# Designing a minibinder against a DUF3253 domain-containing protein from Hoeflea

Target sequence: MTILDLLSKAGPGKSISPSDAARALAGSDERQWSRLMKPLRQVAIEMARAGEIEIRRKGKTVDPGDFRGVYRLALPGIPPADARP

Starting binder sequence: SSFSDRLFNRVKKAGIGKAVLKVLQKVLDEGDGVSASVKKELKKALDKFLKKVKISKKKKKSIKKDVKDDIDEAENGWDLLHMVDDLLDQLEAQ

Structure prediction before any mutation:
């Protein structure tokens, strides 16, 4: 199971949080999934630089080399369908 | 120990204040959800704490805006807990 698998299951125009991705990858045990948060961020940066995903804040794509704070992962080039819940 | 246990101990050692600890406990109690009420409480508690931090007014204003934006962006309690952990990292680097 990969980040792309999770985004595909969420569907076009959807985004996921990194904690949701970490829990999907490692299970519900906080000790296990929370350790994924830093490596997952680095993988997401690499994937976004390669054009495989987008990193978004407040529904807008951000520079994967220069961002901070709470972020979301999305498939590239697809406007957020539900960025405003 | 869990991430949440380590974060709570970190918050206690930082002297952030009991108000922040109480709100973080409510965040844990809500589990995967996060209510607007808890978000408002966390904003107030962190704003009060940041008034006491010894950093430049420019950096403090920027950090307060970032904290508000991060709380607004959070979709679950774990986002809020990681935001607080990141905030402490950010302040320690000053």
């Amino acid at each position: 199971m990969t980040i792309l698998d999770l985004l595909s299951k969420a569907g076009p125009g959807k985004s996921i949080s990194p904690s949701d991705a970490a829990r999907a990858l490692a299970g519900s045990d906080e000790r296990q999934w929370s350790r994924l948060m830093k490596p997952l961020r680095q993988v997401a940066i690499e994937m976004a630089r390669a054009g495989e995903i987008e990193i978004r804040r407040k529904g807008k794509t951000v520079d994967p080399g220069d961002f901070r704070g709470v972020y979301r992962l999305a498939l590239p080039g697809i406007p957020p369908a539900d960025a405003r819940p | 120990s869990s991430f949440s246990d380590r974060l709570f101990n970190r918050v206690k050692k930082a002297g952030i204040g009991k108000a922040v600890l109480k709100v973080l406990q409510k965040v844990l109690d809500e589990g995967d959800g996060v209510s607007a009420s808890v978000k408002k409480e966390l904003k107030k508690a962190l704003d009060k704490f940041l008034k006491k931090v010894k950093i430049s007014k420019k950096k403090k204003k920027s950090i307060k805006k970032d904290v508000k934006d991060d709380i607004d962006e959070a979709e679950n309690g774990w986002d809020l807990l990681h935001m607080v952990d990141d905030l402490l990292d950010q302040l320690e680097a000053q």

All structures and outcomes below came from computer predictions, and none was confirmed by experiment.

## Round 1: E73R

E73R made the starting design a poorer predicted binder. Position 73 lay in the binder's fourth helix, and the replacement reversed its charge from negative to positive. The binder could not be placed reliably on the target with either residue, so there were no trustworthy contacts to explain the result. The starting design remained the reference, the best design so far and the basis for the next round.

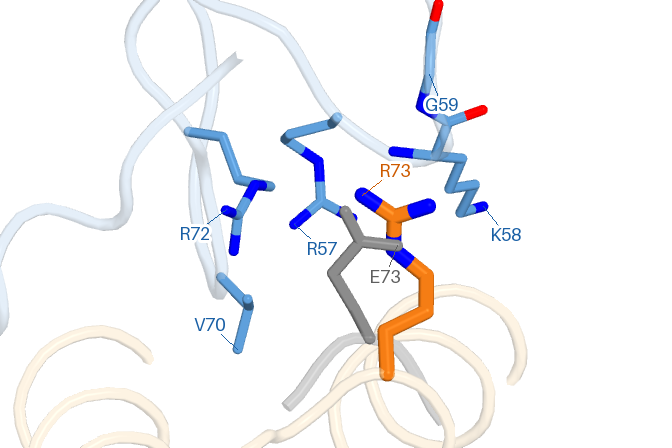
Binder replacement E73R near target R57, K58, V70 and R72, with the old side chain in gray, the new one in orange and target residues in blue. Each close-up shows one of several predicted models, with close polar atoms joined by dashes; the text counts only contacts that most of the models share.

## Round 2: H82F

With H82F, in the binder's fifth helix, the modelled interaction got stronger. The histidine version had no dependable placement, whereas the new design settled onto the target with F82 against W33, S34 and M37, all in a helical region.

Phenylalanine offers a flat, nonpolar ring without the polar nitrogens of histidine, which are costly to remove from water. It probably suited the tryptophan and methionine well enough to anchor the binder. The design with F82 became the reference.

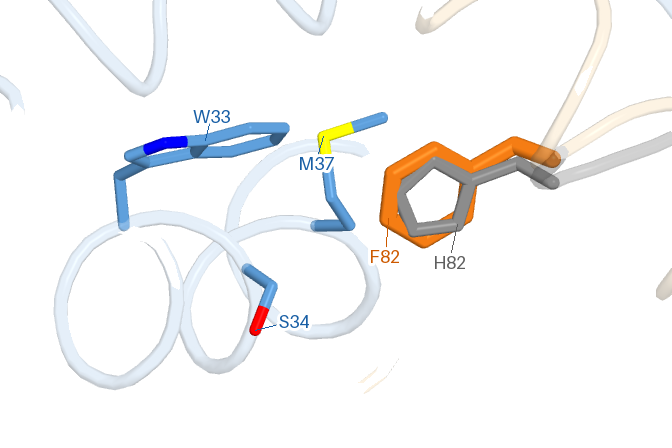
Binder replacement H82F with target W33, S34 and M37.

## Round 3: E73L + F82L

The calculation disfavored E73L + F82L. Binder E73 had formed a salt bridge with target R72 and hydrogen bonds involving the backbone at K58 and R72, while resting against V70. Leucine lay against K58 and V70 but made none of those polar links. At binder position 82, leucine still reached target M37 but no longer W33 or S34.

Elsewhere, binder F3 lost its backbone hydrogen bond to target E30, and binder E75 and M83 lost touch with target R72 and V70, respectively. Either leucine could have caused the decline, and neither was kept.

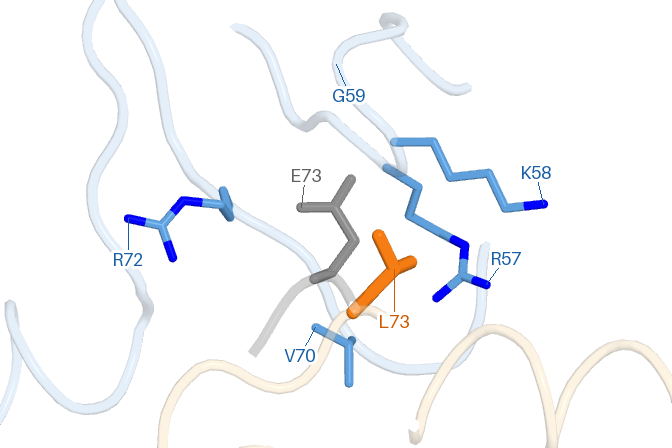
Binder replacement E73L with target R57, K58, V70 and R72.

## Round 4: E73D

E73D was predicted to stabilize the complex. Aspartate kept the negative charge on a side chain one carbon shorter. It retained the hydrogen bond to the backbone of target K58 and now lay against that residue, while giving up the contacts with V70 and R72. Binder D86 gained a salt bridge to target R68 and binder S2 met target E30, although binder N76 lost a hydrogen bond to target S19.

The design thus improved despite losing a salt bridge at the replaced position. The shorter acid may have fitted the K58 loop better and let the rest of the binder settle differently. D73 was carried forward.

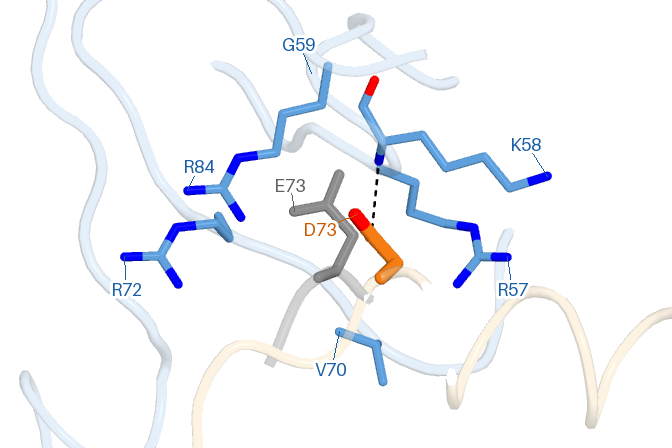
Binder replacement E73D with target R57, K58, V70 and R72.

## Round 5: F3E + D70S

The modelled interaction became much weaker with F3E + D70S. In the binder's fourth helix, D70 had formed a salt bridge with target R57, hydrogen-bonded to the backbone of V70 and nestled against G69 and V70. Serine kept the V70 contacts, but lost G69 and offered R57 only an uncharged hydrogen bond partner.

In the first helix, E3 touched target S34 as F3 had, but the backbone hydrogen bond to target E30 disappeared, along with the contacts of binder S2 and S4 to E30. A new salt bridge from binder D89 to target K38 came with binder R6 approaching that same positive lysine. Both removing an acid beside R57 and adding one near E30 were plausible causes. The reference was unchanged.

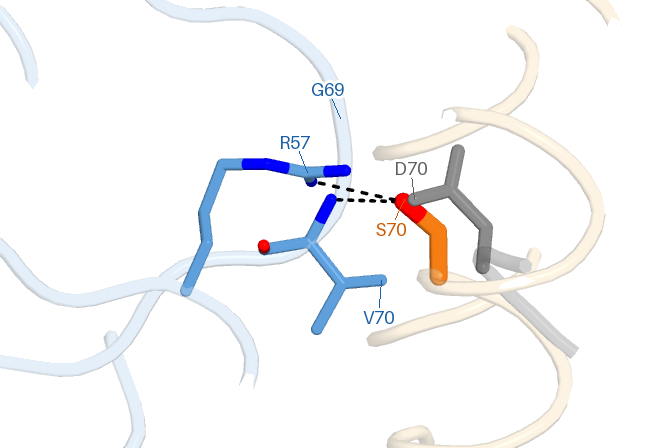
Binder replacement D70S with target R57, G69 and V70.

## Round 6: M83Q

M83Q was computed to be unfavorable. Methionine, in the binder's fifth helix, had only grazed target V70, and glutamine made fuller contact with it. However, binder D79 lost its own contact with V70, and binder S2 no longer met target E30.

A polar amide is a poor partner for valine, which cannot satisfy its hydrogen bonding groups, so the closer contact may have been worth less than the contacts lost. M83 stayed.

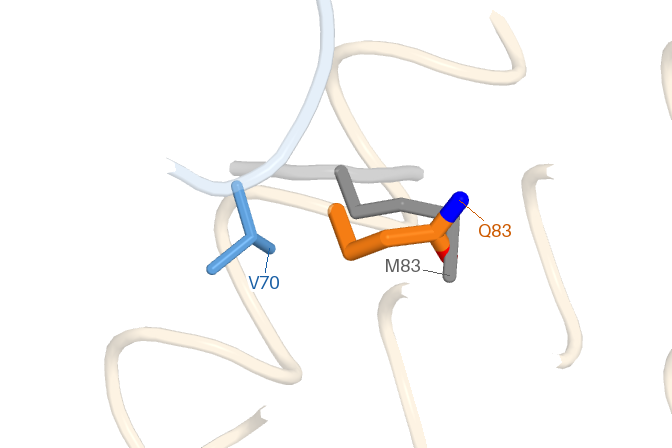
Binder replacement M83Q with target V70.

## Round 7: V34I + E75T

V34I + E75T gave a better predicted binder. Both positions lay in binder loops, and neither valine nor isoleucine at 34 touched the target consistently. E75 had rested against R72, on a target strand, and formed a salt bridge with it. Threonine stayed against R72 and made a hydrogen bond instead, while the neighboring binder N76 gained a hydrogen bond to target S17.

A short, branched side chain might have steadied this loop and helped position N76. The visible changes centered on position 75, but an indirect effect of I34 could not be excluded. Both replacements entered the reference.

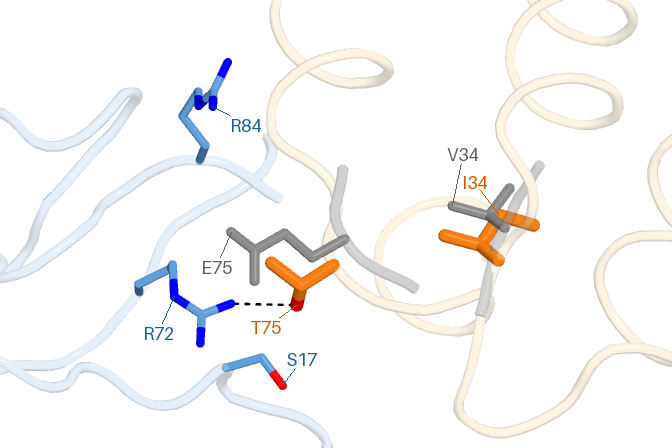
Binder replacements E75T + V34I with target S17, R72 and R84.

## Round 8: S4N

S4N was predicted to destabilize the complex severely. At the start of the binder's first helix, S4 had hydrogen-bonded to target E30 through both its backbone and its side chain. Asparagine merely brushed E30, and binder T75 also lost its close packing with target R72.

The first turn of a helix exposes backbone NH groups that can hold a carboxylate, and a serine hydroxyl is well placed to assist. Asparagine, though also polar, was probably the wrong length and shape for this arrangement. S4 was retained.

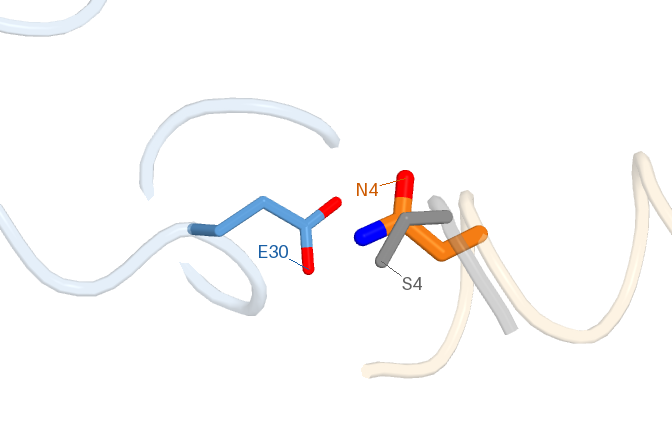
Binder replacement S4N with target E30.

## Round 9: D69N + F82W

The calculation strongly disfavored D69N + F82W. In the reference, binder D69 had lain against target K58 and formed a salt bridge with it, while binder F82 had touched target W33 and M37. With both replacements, the model no longer found a reliable binding arrangement.

Asparagine removed the charge that paired with the lysine, and tryptophan may have been too bulky for the space used by phenylalanine. The two effects could not be separated, and both replacements were dropped.

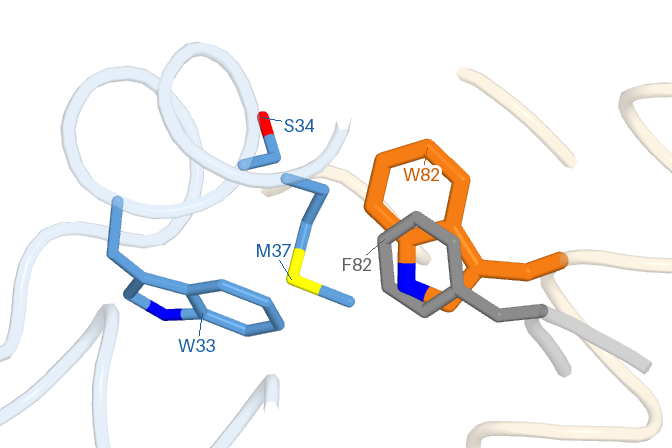
Binder replacement F82W with target W33, S34 and M37.

## Round 10: D86E

D86E left the predicted interaction essentially unchanged. Aspartate, in the binder's fifth helix, had formed a salt bridge with target R68. The longer glutamate instead lay along R68 and hydrogen-bonded to the backbone of target G69, while binder D66 took over the salt bridge. Binder M83 lost contact with target V70, and binder Q90 no longer rested against R68.

The gains and losses apparently balanced, and the reference kept D86.

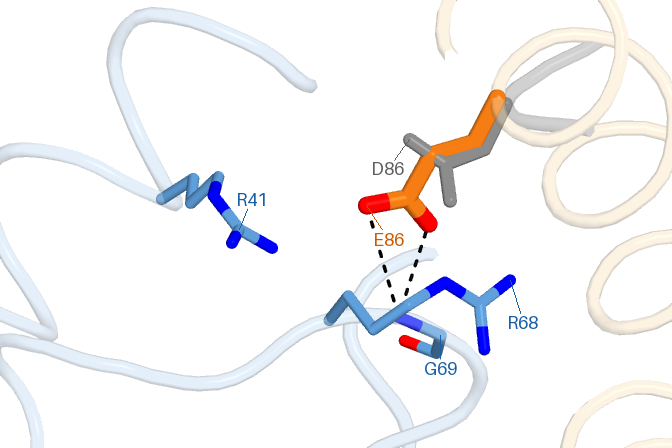
Binder replacement D86E with target R41, R68 and G69.

## Round 11: T75E + N76G

T75E + N76G produced a far poorer predicted binder. Glutamate at binder position 75 restored the salt bridge to target R72 in place of threonine's hydrogen bond. Glycine at 76 lost the hydrogen bond to target S17 and had no consistent contact of its own. Binder W78 also came away from target S19.

The recovered charge pair was evidently not enough, although this round alone could not apportion the loss. Neither replacement was kept.

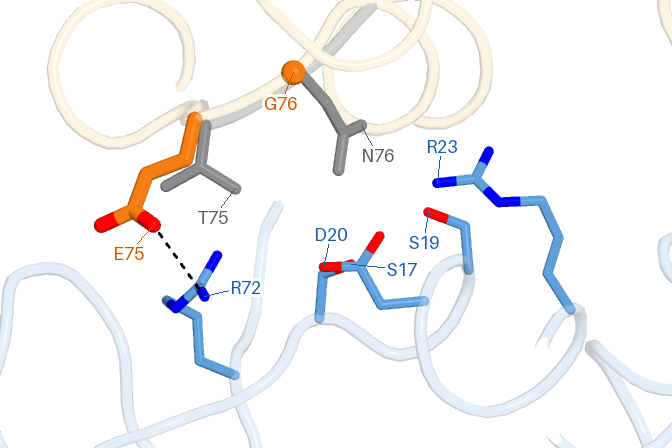
Binder replacements T75E + N76G with target S17, S19, R23 and R72.

## Round 12: N76G

On its own, N76G also made the modelled interaction much weaker. The hydrogen bond from binder N76 to target S17 vanished, with no other contact changes apparent. Removing this side chain was therefore sufficient for a large decline and could have accounted for the previous round.

Glycine also frees the backbone, so a looser loop just before the binder's fifth helix may have added to the cost. N76 remained.

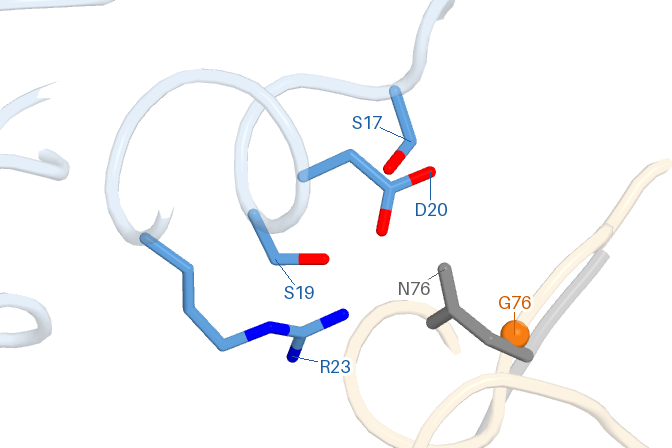
Binder replacement N76G with target S17, S19, D20 and R23.

## Round 13: D70R

D70R was computed to be highly unfavorable. Binder D70 had paired with target R57 and fitted against the G69–V70 loop, hydrogen-bonding to its backbone. With arginine, the binder could no longer be positioned with any certainty.

A long, positive side chain would be expected to repel R57 and crowd the loop. The result agreed with the decline in round 5, where serine had replaced this acid alongside another change. The reference kept D70.

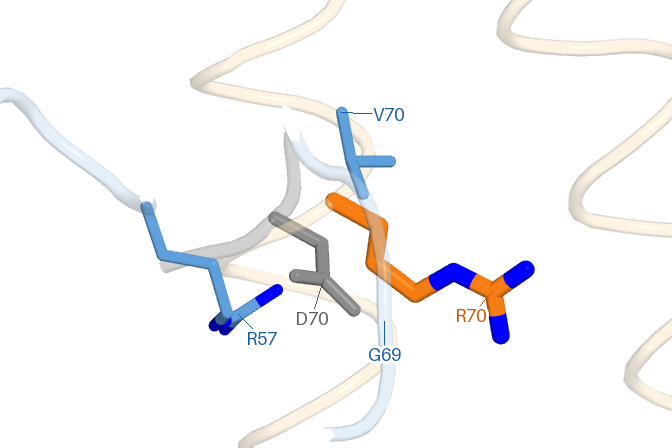
Binder replacement D70R with target R57, G69 and V70.

## Round 14: F82L

Tested alone, F82L was predicted to destabilize the complex greatly. Binder F82 had bridged target W33 and M37, whereas leucine reached only M37, as in round 3. A contact gained between binder F3 and target S34 did not compensate.

Being nonpolar was therefore insufficient here, and the reach and flat face of the phenyl ring probably mattered for engaging W33. F82 was retained.

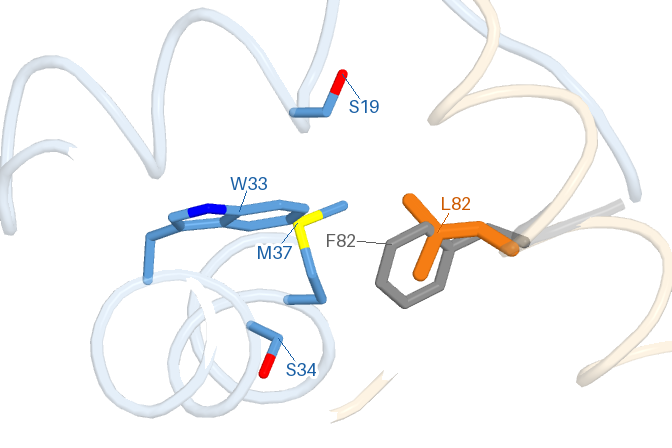
Binder replacement F82L with target W33, S34 and M37.

## Round 15: D86E + Q90R

The calculation favored D86E + Q90R. As in round 10, binder E86 hydrogen-bonded to the backbone of target G69, and binder D66 took over the salt bridge to target R68. Farther along the fifth helix, Q90 had touched and hydrogen-bonded to R68. Arginine kept the contact but lost the hydrogen bond and brought like charges together.

Since D86E alone had been neutral against the same reference, the gain pointed to Q90R, at least in the presence of E86. The contacts did not readily explain it, though arginines can stack when nearby acids offset their charge. Both replacements were carried forward.

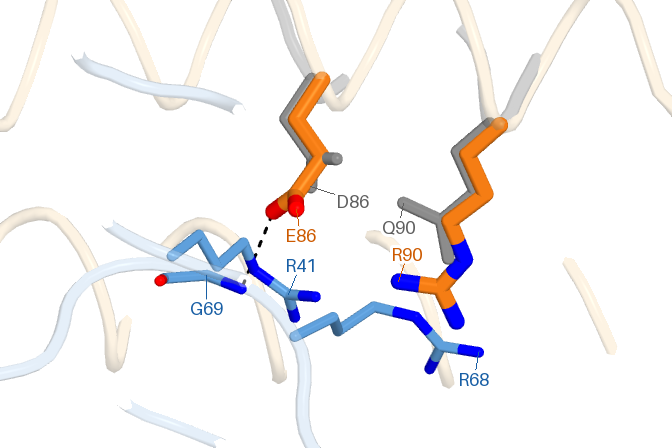
Binder replacements D86E + Q90R with target R41, R68 and G69.

## Round 16: F3M + D73L

F3M + D73L weakened the modelled interaction sharply. Binder M3 preserved the backbone hydrogen bond to target E30 and added contact with target S34, while binder S2 gained a hydrogen bond to target E30 and touched R31. Binder L73 lay against target K58 and V70, but lacked aspartate's hydrogen bond to the K58 backbone.

Losing that polar link seemed the likelier cause, echoing round 3, but leucine at 73 was never tested alone. The reference stood.

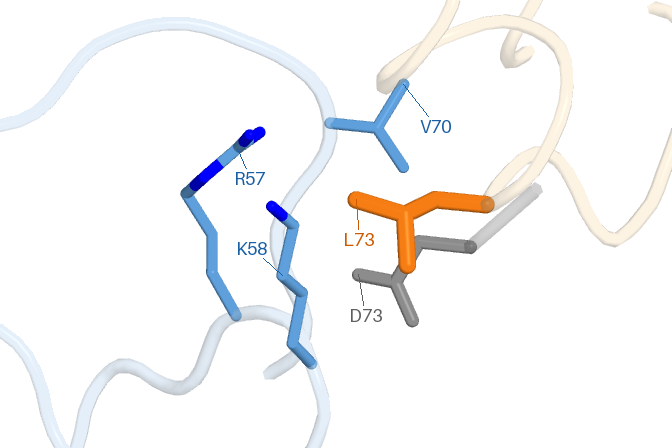
Binder replacement D73L with target R57, K58 and V70.

## The final design and the target's preferences

The best design came from round 15 and carried V34I + E73D + E75T + H82F + D86E + Q90R. It was a far better predicted binder than the start, with a confidently modelled interface.

Final binder sequence: SSFSDRLFNRVKKAGIGKAVLKVLQKVLDEGDGISASVKKELKKALDKFLKKVKISKKKKKSIKKDVKDDIDDATNGWDLLFMVDELLDRLEAQ

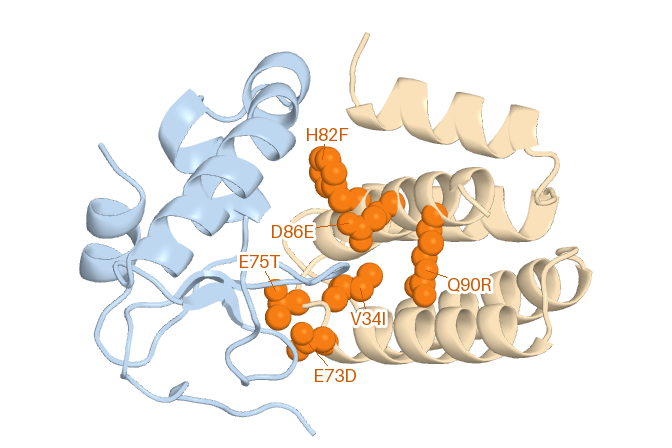
The whole final complex, with the target in pale blue, the binder in pale orange and side chains that differ from the start as orange spheres.

The predictions favored phenylalanine at binder position 82, against target W33 and M37, with binder W78 nearby on target S19, E30 and W33. They also favored an acidic fourth helix facing the target's basic loops: binder D70 with target R57, D69 and D73 with K58, and D66 with R68. Among these, single replacements supported D70 and D73 most directly.

Small polar side chains supplied the other key links: binder S4 to target E30, N76 to S17, and, with less direct evidence, T75 to R72. Near the target's R68–V70 loop, the calculation preferred methionine to glutamine at binder position 83 and favored E86 together with R90.

The changes to avoid, according to the predictions, were arginine at binder position 70 or 73, leucine at 82, asparagine at 4 and glycine at 76. E3, M3, N69, S70, L73 and W82 appeared only in disfavored pairs, so each remained suspect without being individually to blame.